A glutamine projects from a helix of the target, with the third binding loop (CDR3) of a 125-residue nanobody gathered around it. The target is a bacterial protein containing a calcium/calmodulin-dependent protein kinase II association domain, and the site spans helices and a neighbouring strand.

Target sequence: MNSTDTAAIEALFDRWNASLQTGDPKAVVKNYAERSILLPTVSNVPRLTAEEKEDYFVHFLTNEPSGVIDMRQITMNGDLAIDSGLYTFTFGKTGQKVKARYSFAYQNIDGEWLIVSHHSSAMPEAE

Starting nanobody: QVQLQESGGGLVQPGGSLRLSCAASGFTSDIFLESWVRQAPGEGREWVSYILSSDGSTYYADSVKGRFTIARDNVKNTLYLLMDSLKSDDTAVYYCARIDFTYKGYGLLATLKVWGQGTQVTVSS

The two are predicted to dock like this:
């Protein structure tokens, strides 16, 4: 497979999003590299370690989230890729929808694409 | 109707091996996550392993990594868990679980979640 193929990077969101459906924070955190950072929309605390990321997902997963990409731009350079855009989460517990802005940075480590940086932020303007 | 049927459980000595099977029937989605989830008496559920149909990616819990292997026979619609080097801590009811998806925009929306009835695995000398 050509390492510049953006389809492989698109599939990484699907993998992360599908892992949310397990309800298991450890399964979600496996998408992240050992050395990585999560900057979540609804917490002021950056999550650096696997345990810190699990802590965030313990709470996030109680909402039964499922995400859809609304707009996306992917840039690849060798073993690095950035997927940025807008996504909308539907929370199965409440039916609430939340739109946010995202960036996923991935690195290919030993043949596996893993998240090295994940930033999610709220939309600043009312619709 | 959709159904998952587990089989292959039983009593095995420490260090032994076992292969679990999960036959799937009635499912129509080509995009799915199929899992093995275990629950020991008095404990919570632990997601042991899964495979995602869209890209073939797999997950293994740290507790089983290197000892268990998940595989799928797409012709038979059957999911397997090959368990090697079994320990007493592996004693549990093992459930097959499946989540079907459909694309919505550039993402996956879960449309169906189904659990099997479970198969008992007991590791004892």
């Amino acid at each position: 497979m050509n390492s510049t193929d953006t389809a492989a990077i698109e599939a990484l969101f699907d993998r992360w999003n599908a892992s949310l459906q397990t309800g298991d924070p450890k399964a979600v955190v496996k998408n992240y590299a050992e050395r990585s950072i999560l900057l979540p929309t609804v917490s002021n605390v950056p999550r650096l370690t696997a345990e810190e990321k699990e802590d965030y997902f313990v709470h996030f997963l109680t909402n039964e989230p499922s995400g859809v990409i609304d707009m996306r731009q992917i840039t690849m350079n060798g073993d690095l890729a950035i997927d940025s855009g807008l996504y909308t989460f539907t929370f199965g517990k409440t039916g609430q929808k939340v739109k946010a802005r995202y960036s996923f940075a991935y690195q290919n480590i030993d043949g596996e694409w893993l998240i090295v940086s994940h930033h999610s932020s709220a939309m600043p303007e009312a619709e | 109707q959709v159904q998952l049927q587990e089989s292959g459980g039983g009593l095995v000595q420490p260090g032994g091996s076992l292969r679990l099977s999960c036959a799937a029937s009635g499912f129509t989605s080509d995009i799915f996550l199929e899992s093995w989830v275990r629950q020991a008496p008095g404990e919570g559920r632990e997601w042991v392993s899964y495979i995602l149909s869209s890209d073939g990616s797999t997950y293994y819990a740290d507790s089983v990594k290197g000892r268990f292997t998940i595989a799928r026979d797409n012709v038979k619609n059957t999911l397997y868990l090959l368990m090697d080097s079994l320990k007493s801590d592996d004693t549990a009811v093992y459930y097959c679980a499946r989540i079907d998806f459909t694309y919505k925009g550039y993402g996956l929306l879960a449309t169906l979640k189904v659990w099997g009835q479970g198969t008992q695995v007991t590791v004892s000398s």

All structures and binding outcomes here are computed, not measured. Numbering is sequential along each chain, with no antibody scheme. Each variant is made from the parent, the best design so far. Target residues are marked as such, and all others belong to the binder.

True or false: Tyr103Ala + Lys104Leu is predicted to cost the binder some binding.

Result: True, predicted binding is lost. In the parent's CDR3, Tyr103 grazes target Asp14, while Lys104 rests on target Val68, near the like charge of target Lys97. Leucine should relieve that repulsion, yet the variant has no reliable pose, and neither change can be blamed alone.

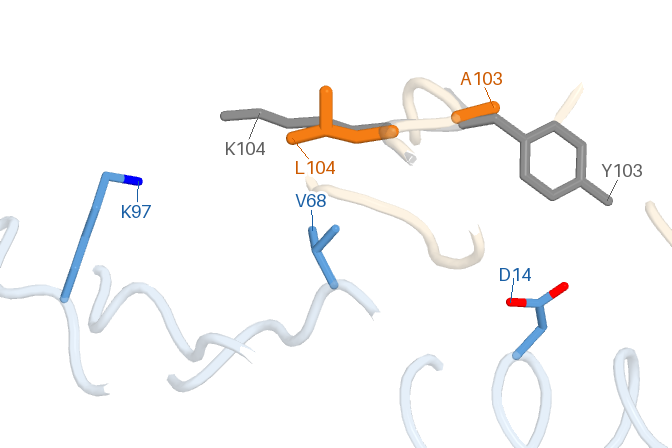
Tyr103Ala + Lys104Leu, with old side chains in gray, new ones in orange and target Asp14, Val68 and Lys97 in blue. Dashes in these pictures mark polar contacts in a single prediction; the text counts only contacts that most of the models share.

Could you tell me whether Lys113His improves predicted affinity?

Result: No, predicted affinity drops. Lys113 in CDR3 hydrogen-bonds to target Gln21, the helix glutamine. Histidine is shorter and may not reach it, though the variant's placement is too uncertain to tell.

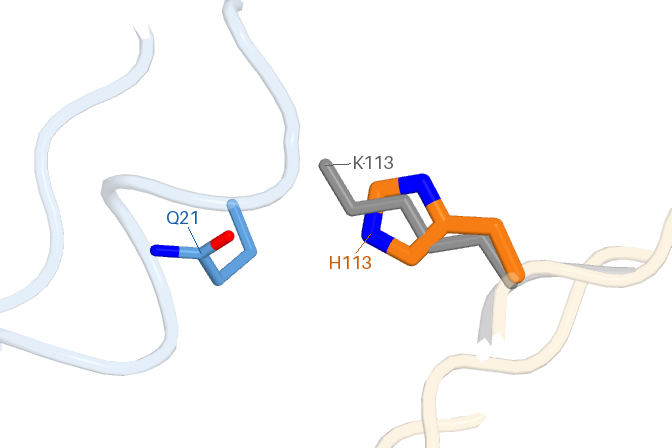
Lys113His laid onto the parent's pose, with target Gln21.

Compare the Lys113Asn variant with the parent: which is expected to bind more tightly?

Result: The parent is. Asparagine can donate hydrogen bonds, but it too gives no dependable pose. Both replacements are shorter than lysine, suggesting that reach toward target Gln21, or perhaps positive charge, matters in this parent.

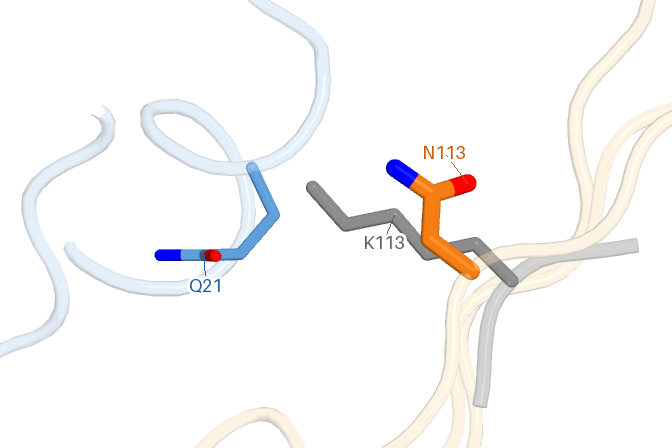
Lys113Asn with target Gln21.

Any predicted binding penalty from Gly107Trp?

Result: Yes, a large predicted penalty. Gly107 in CDR3 lies between helix and strand, lightly touching target Phe13, Asp14, Gly67, Val68 and Ile69. The variant cannot be placed with confidence, probably because this narrow space has no room for an indole ring.

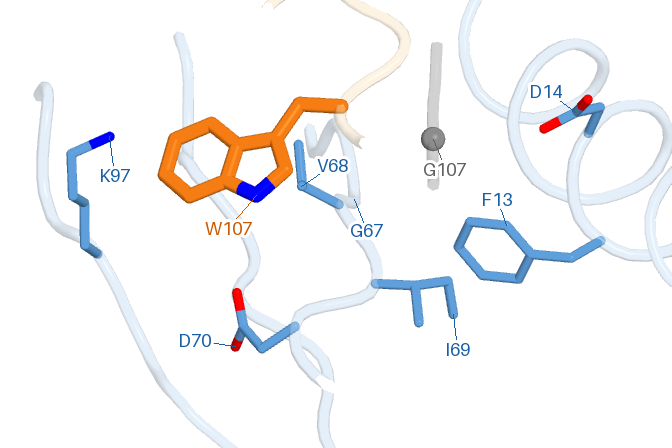
Gly107Trp laid onto the parent's pose, with target Phe13, Asp14, Gly67, Val68, Ile69, Asp70 and Lys97.

True or false: Gly56Asp would weaken modelled binding.

Result: False; modelled binding improves, and the change is carried forward. Neither glycine nor aspartate at this CDR2 position keeps a steady contact with the target. Elsewhere, Lys104 no longer sits close to target Lys97, which may ease repulsion, but the local contacts do not explain the gain.

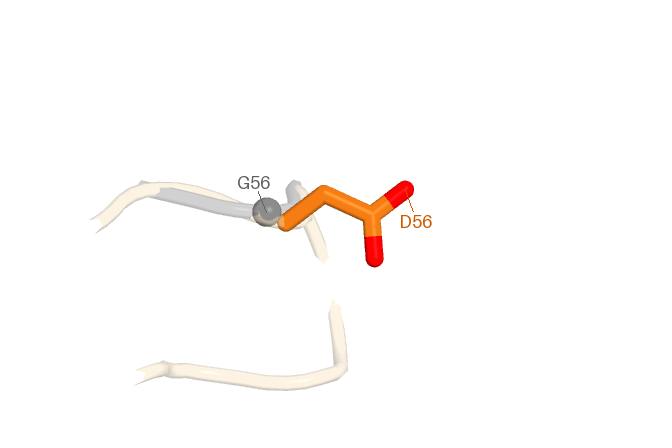
Gly56Asp, with no target residue near enough to draw.

Could you say whether Leu108His + Leu109Glu improves computed affinity?

Result: No, computed affinity drops sharply. In CDR3, Leu108 lies against target Asp14 and its backbone hydrogen-bonds to target Asn17, while Leu109 brushes target Ser66. The variant has no trustworthy pose. Polar side chains may be costly to bury here, although the two effects cannot be separated.

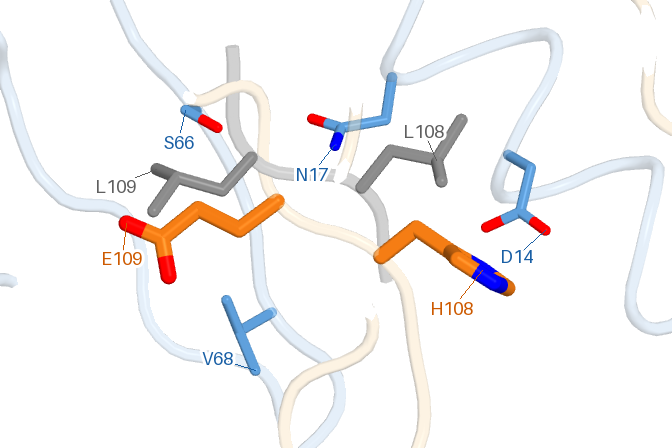
Leu108His + Leu109Glu with target Asp14, Asn17, Ser66 and Val68.

Which is predicted to bind more tightly, the Ser57Gly variant or the parent?

Result: The parent, by a wide predicted margin. Ser57 in CDR2 only skims target Arg15, and the variant's position is unresolved. So light a contact hardly explains the loss; glycine may make the loop too flexible.

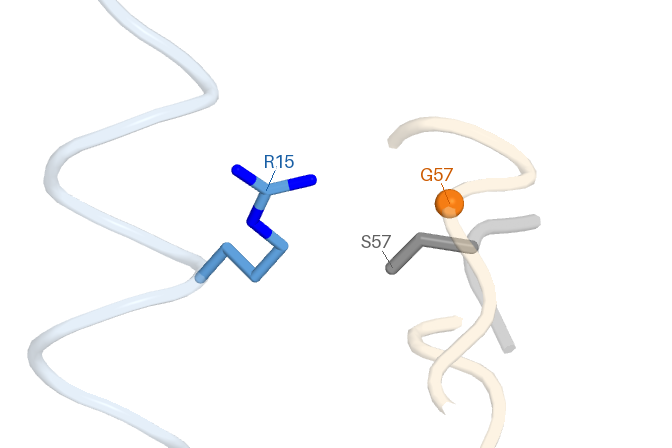
Ser57Gly with target Arg15.

Any modelled binding penalty from Ala110Pro + Leu112Arg?

Result: None; it is a large modelled bonus, and both CDR3 changes join the parent. Ala110 sits against target Gln21, and proline keeps that contact while also reaching target Ser66. Its ring may fill space and stiffen the loop. Position 112 has no lasting target contact before or after, but neither change is tested alone, so the credit belongs to the pair.

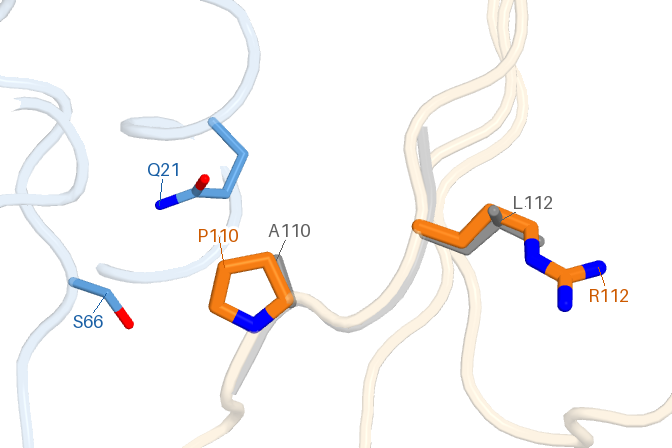
Ala110Pro + Leu112Arg with target Gln21 and Ser66.

True or false: Leu108His + Leu109Phe is expected to reduce binding.

Result: True, a large loss is expected. The parent's leucines meet target Asp14, Asn17 and, faintly, Ser66, whereas the variant has no credible pose. Keeping position 109 hydrophobic does not rescue His108. That casts suspicion on histidine, though phenylalanine could also be too bulky.

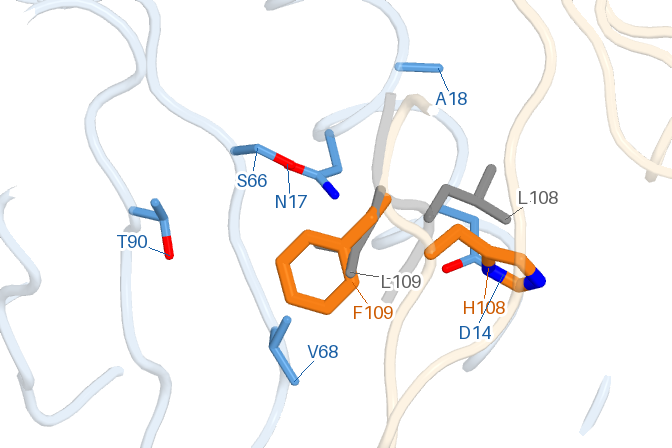
Leu108His + Leu109Phe with target Asp14, Asn17, Ala18, Ser66, Val68 and Thr90.

Would you tell me whether Lys104Asp + Leu108Tyr improves predicted affinity?

Result: No, predicted affinity falls steeply. Lys104 now only grazes target Val68, while Leu108 still meets target Asp14 and Asn17. The new contacts cannot be read reliably. Tyrosine may crowd the helix, or aspartate may be unwelcome in a loop facing target Asp14.

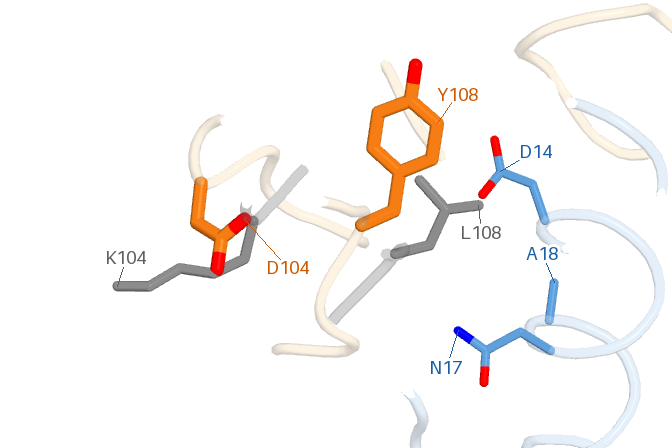
Lys104Asp + Leu108Tyr laid onto the parent's pose, with target Asp14, Asn17 and Ala18.

Compare the Leu33Phe variant with the parent: which has the tighter computed binding?

Result: The parent is computed to bind far more tightly. Leu33 in CDR1 covers target Ala18, a small nonpolar spot on the helix. Phenylalanine settles against target Thr22 instead, suggesting that the larger ring does not fit where leucine does.

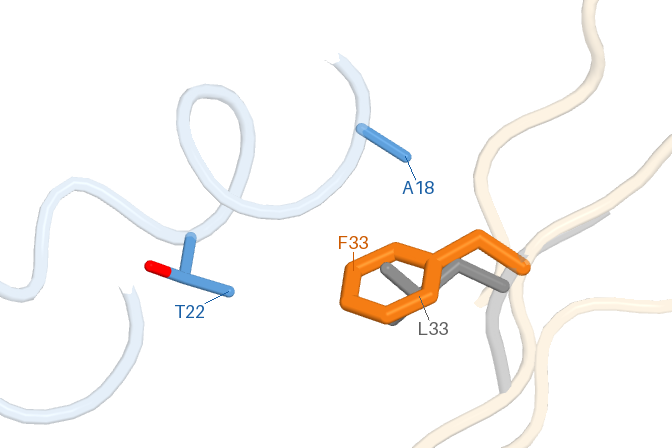
Leu33Phe with target Ala18 and Thr22.

Any predicted binding penalty from Tyr103Arg?

Result: None; it brings a large predicted bonus and is carried forward. Tyrosine scarcely reaches target Asp14, whereas arginine forms a salt bridge with it. Pairing a long, positive side chain with this carboxylate probably drives the gain. Nearby, Tyr106 gains a backbone-to-backbone hydrogen bond with target Ile69, while Leu108 loses its backbone bond to target Asn17.

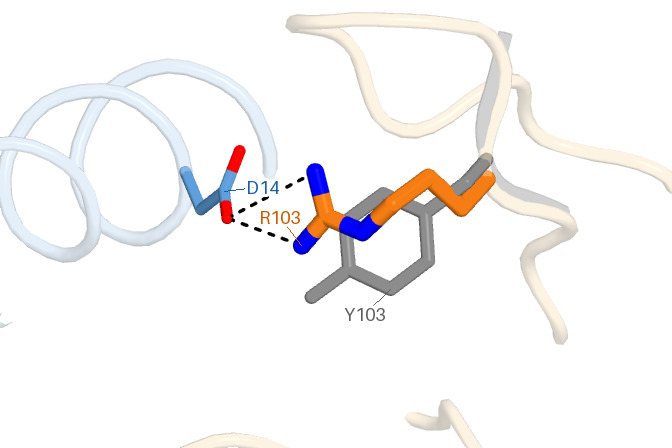
Tyr103Arg with target Asp14.

True or false: Leu52Phe + Tyr106Ser would cost some modelled binding.

Result: True, modelled binding is lost. In CDR2, Phe52 keeps leucine's contacts with target Arg15 and Ala18 and adds target Asp14. Ser106 still touches target Ile69 and hydrogen-bonds to its backbone, but the bond between the two backbones is gone. Ser57 also loses its packing against target Arg15, and Pro110 against target Ser66. Either change might be unsettling the wider fit.

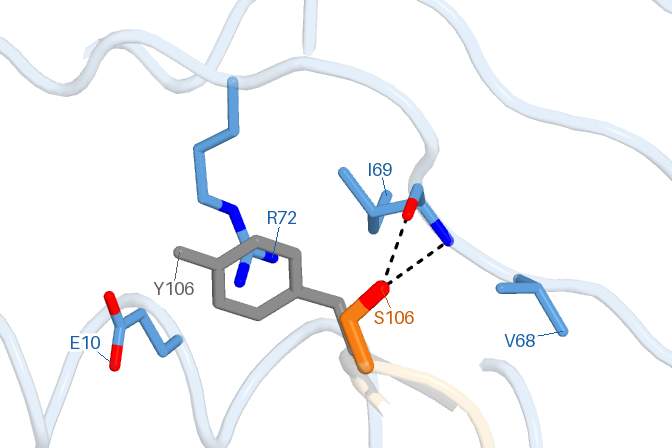
Tyr106Ser with target Glu10, Val68, Ile69 and Arg72.

May I ask whether Leu33Ala improves computed affinity?

Result: No, computed affinity drops greatly. Alanine gives up leucine's contact with target Ala18 and finds no steady substitute. Ser57 loses its packing on target Arg15 and Tyr106 its backbone bond with target Ile69, although Leu108 regains its bond to target Asn17. With larger and smaller residues both disfavored, position 33 appears to need a close size match.

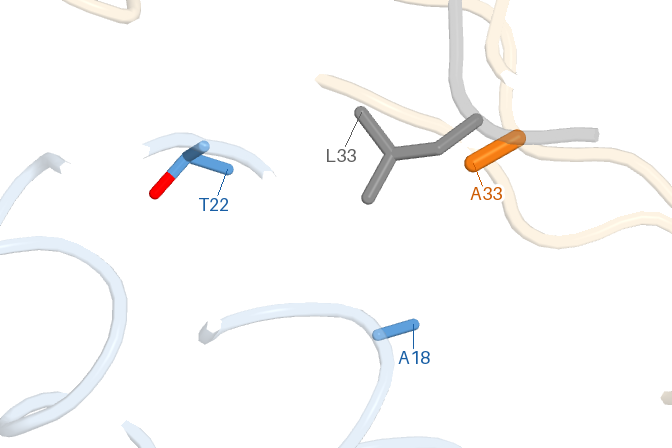
Leu33Ala with target Ala18 and Thr22.

Set the Leu109Gly variant beside the parent: which is predicted to bind more tightly?

Result: The prediction strongly favors the parent. Leu109 lightly touches target Ser66 and Val68, and glycine keeps only the first of these. That small difference does not account for the loss, so leucine may also support the shape of CDR3.

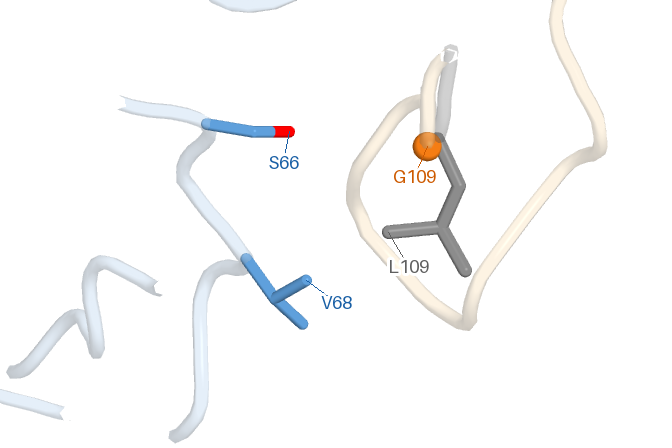
Leu109Gly with target Ser66 and Val68.

Any expected binding penalty from Arg103Gln?

Result: Yes, a heavy penalty is expected. Glutamine loses the salt bridge to target Asp14 and holds no steady contact. Tyr106 loses its backbone bond with target Ile69 as Leu108 recovers its bond to target Asn17. Glutamine is polar but neutral and shorter, which supports the inference that arginine's charge and reach matter.

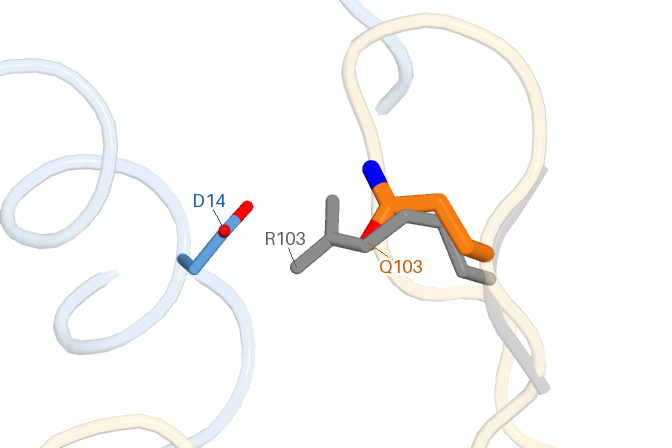
Arg103Gln with target Asp14.

True or false: Leu52Phe + Pro110Arg is predicted to weaken binding.

Result: True, much predicted binding is lost. Phe52 again adds target Asp14 to its contacts, and Tyr50 in CDR2 gains target Ala27. Arg110 stays against target Gln21 and hydrogen-bonds to it, but lacks proline's contact with target Ser66. Losing the rigid ring may outweigh the added contacts, though Leu52Phe is never tested alone and could share the blame.

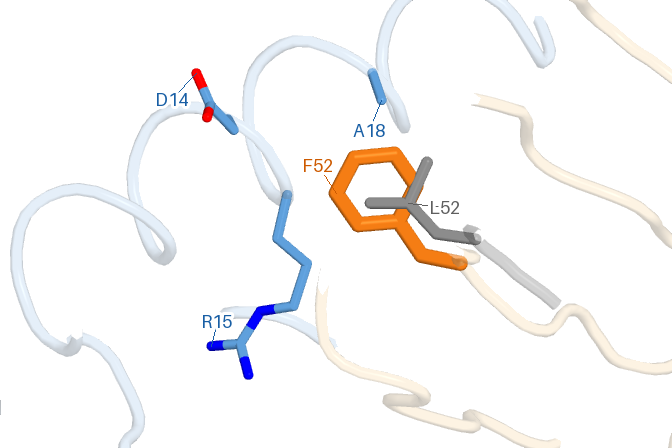
Leu52Phe with target Asp14, Arg15 and Ala18.

The best design overall carries Gly56Asp + Tyr103Arg + Ala110Pro + Leu112Arg. It is predicted to bind far better than the start, with a confidently modelled interface.

Final sequence: QVQLQESGGGLVQPGGSLRLSCAASGFTSDIFLESWVRQAPGEGREWVSYILSSDDSTYYADSVKGRFTIARDNVKNTLYLLMDSLKSDDTAVYYCARIDFTRKGYGLLPTRKVWGQGTQVTVSS

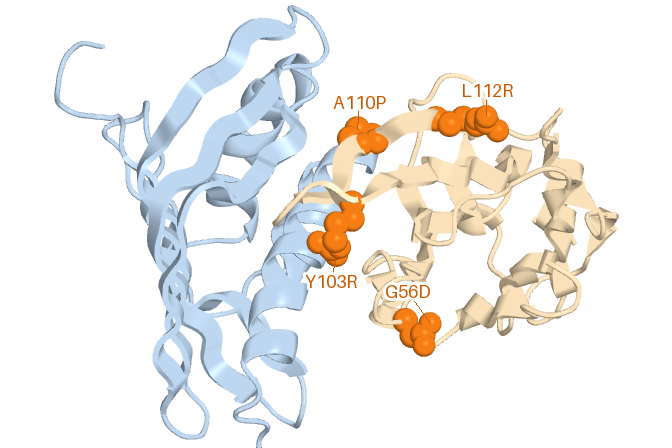
The final complex, with the target pale blue, the binder pale orange and side chains that differ from the start as orange spheres.

The predictions favor a long, positive side chain at 103 for target Asp14 and a leucine-sized one at 33 for target Ala18. Ile99, Phe101 and Pro110 supply nonpolar packing around target Gln21, and Tyr106 holds the strand at target Ile69. Proline is favored together with Arg112, and Asp56 helps without a steady contact. Trp47, Tyr50 and Tyr59 add aromatic packing, and Asp62 pairs with target Lys30, though no variant tests these.

The predictions disfavor bulk at 107, glycine at 57 or 109, and histidine or asparagine at 113, although Lys113's hydrogen bond is absent from the final interface. From paired changes only, they also favor keeping leucine at 52 and 108, where it lies against the target helix, and avoiding aromatic replacements there.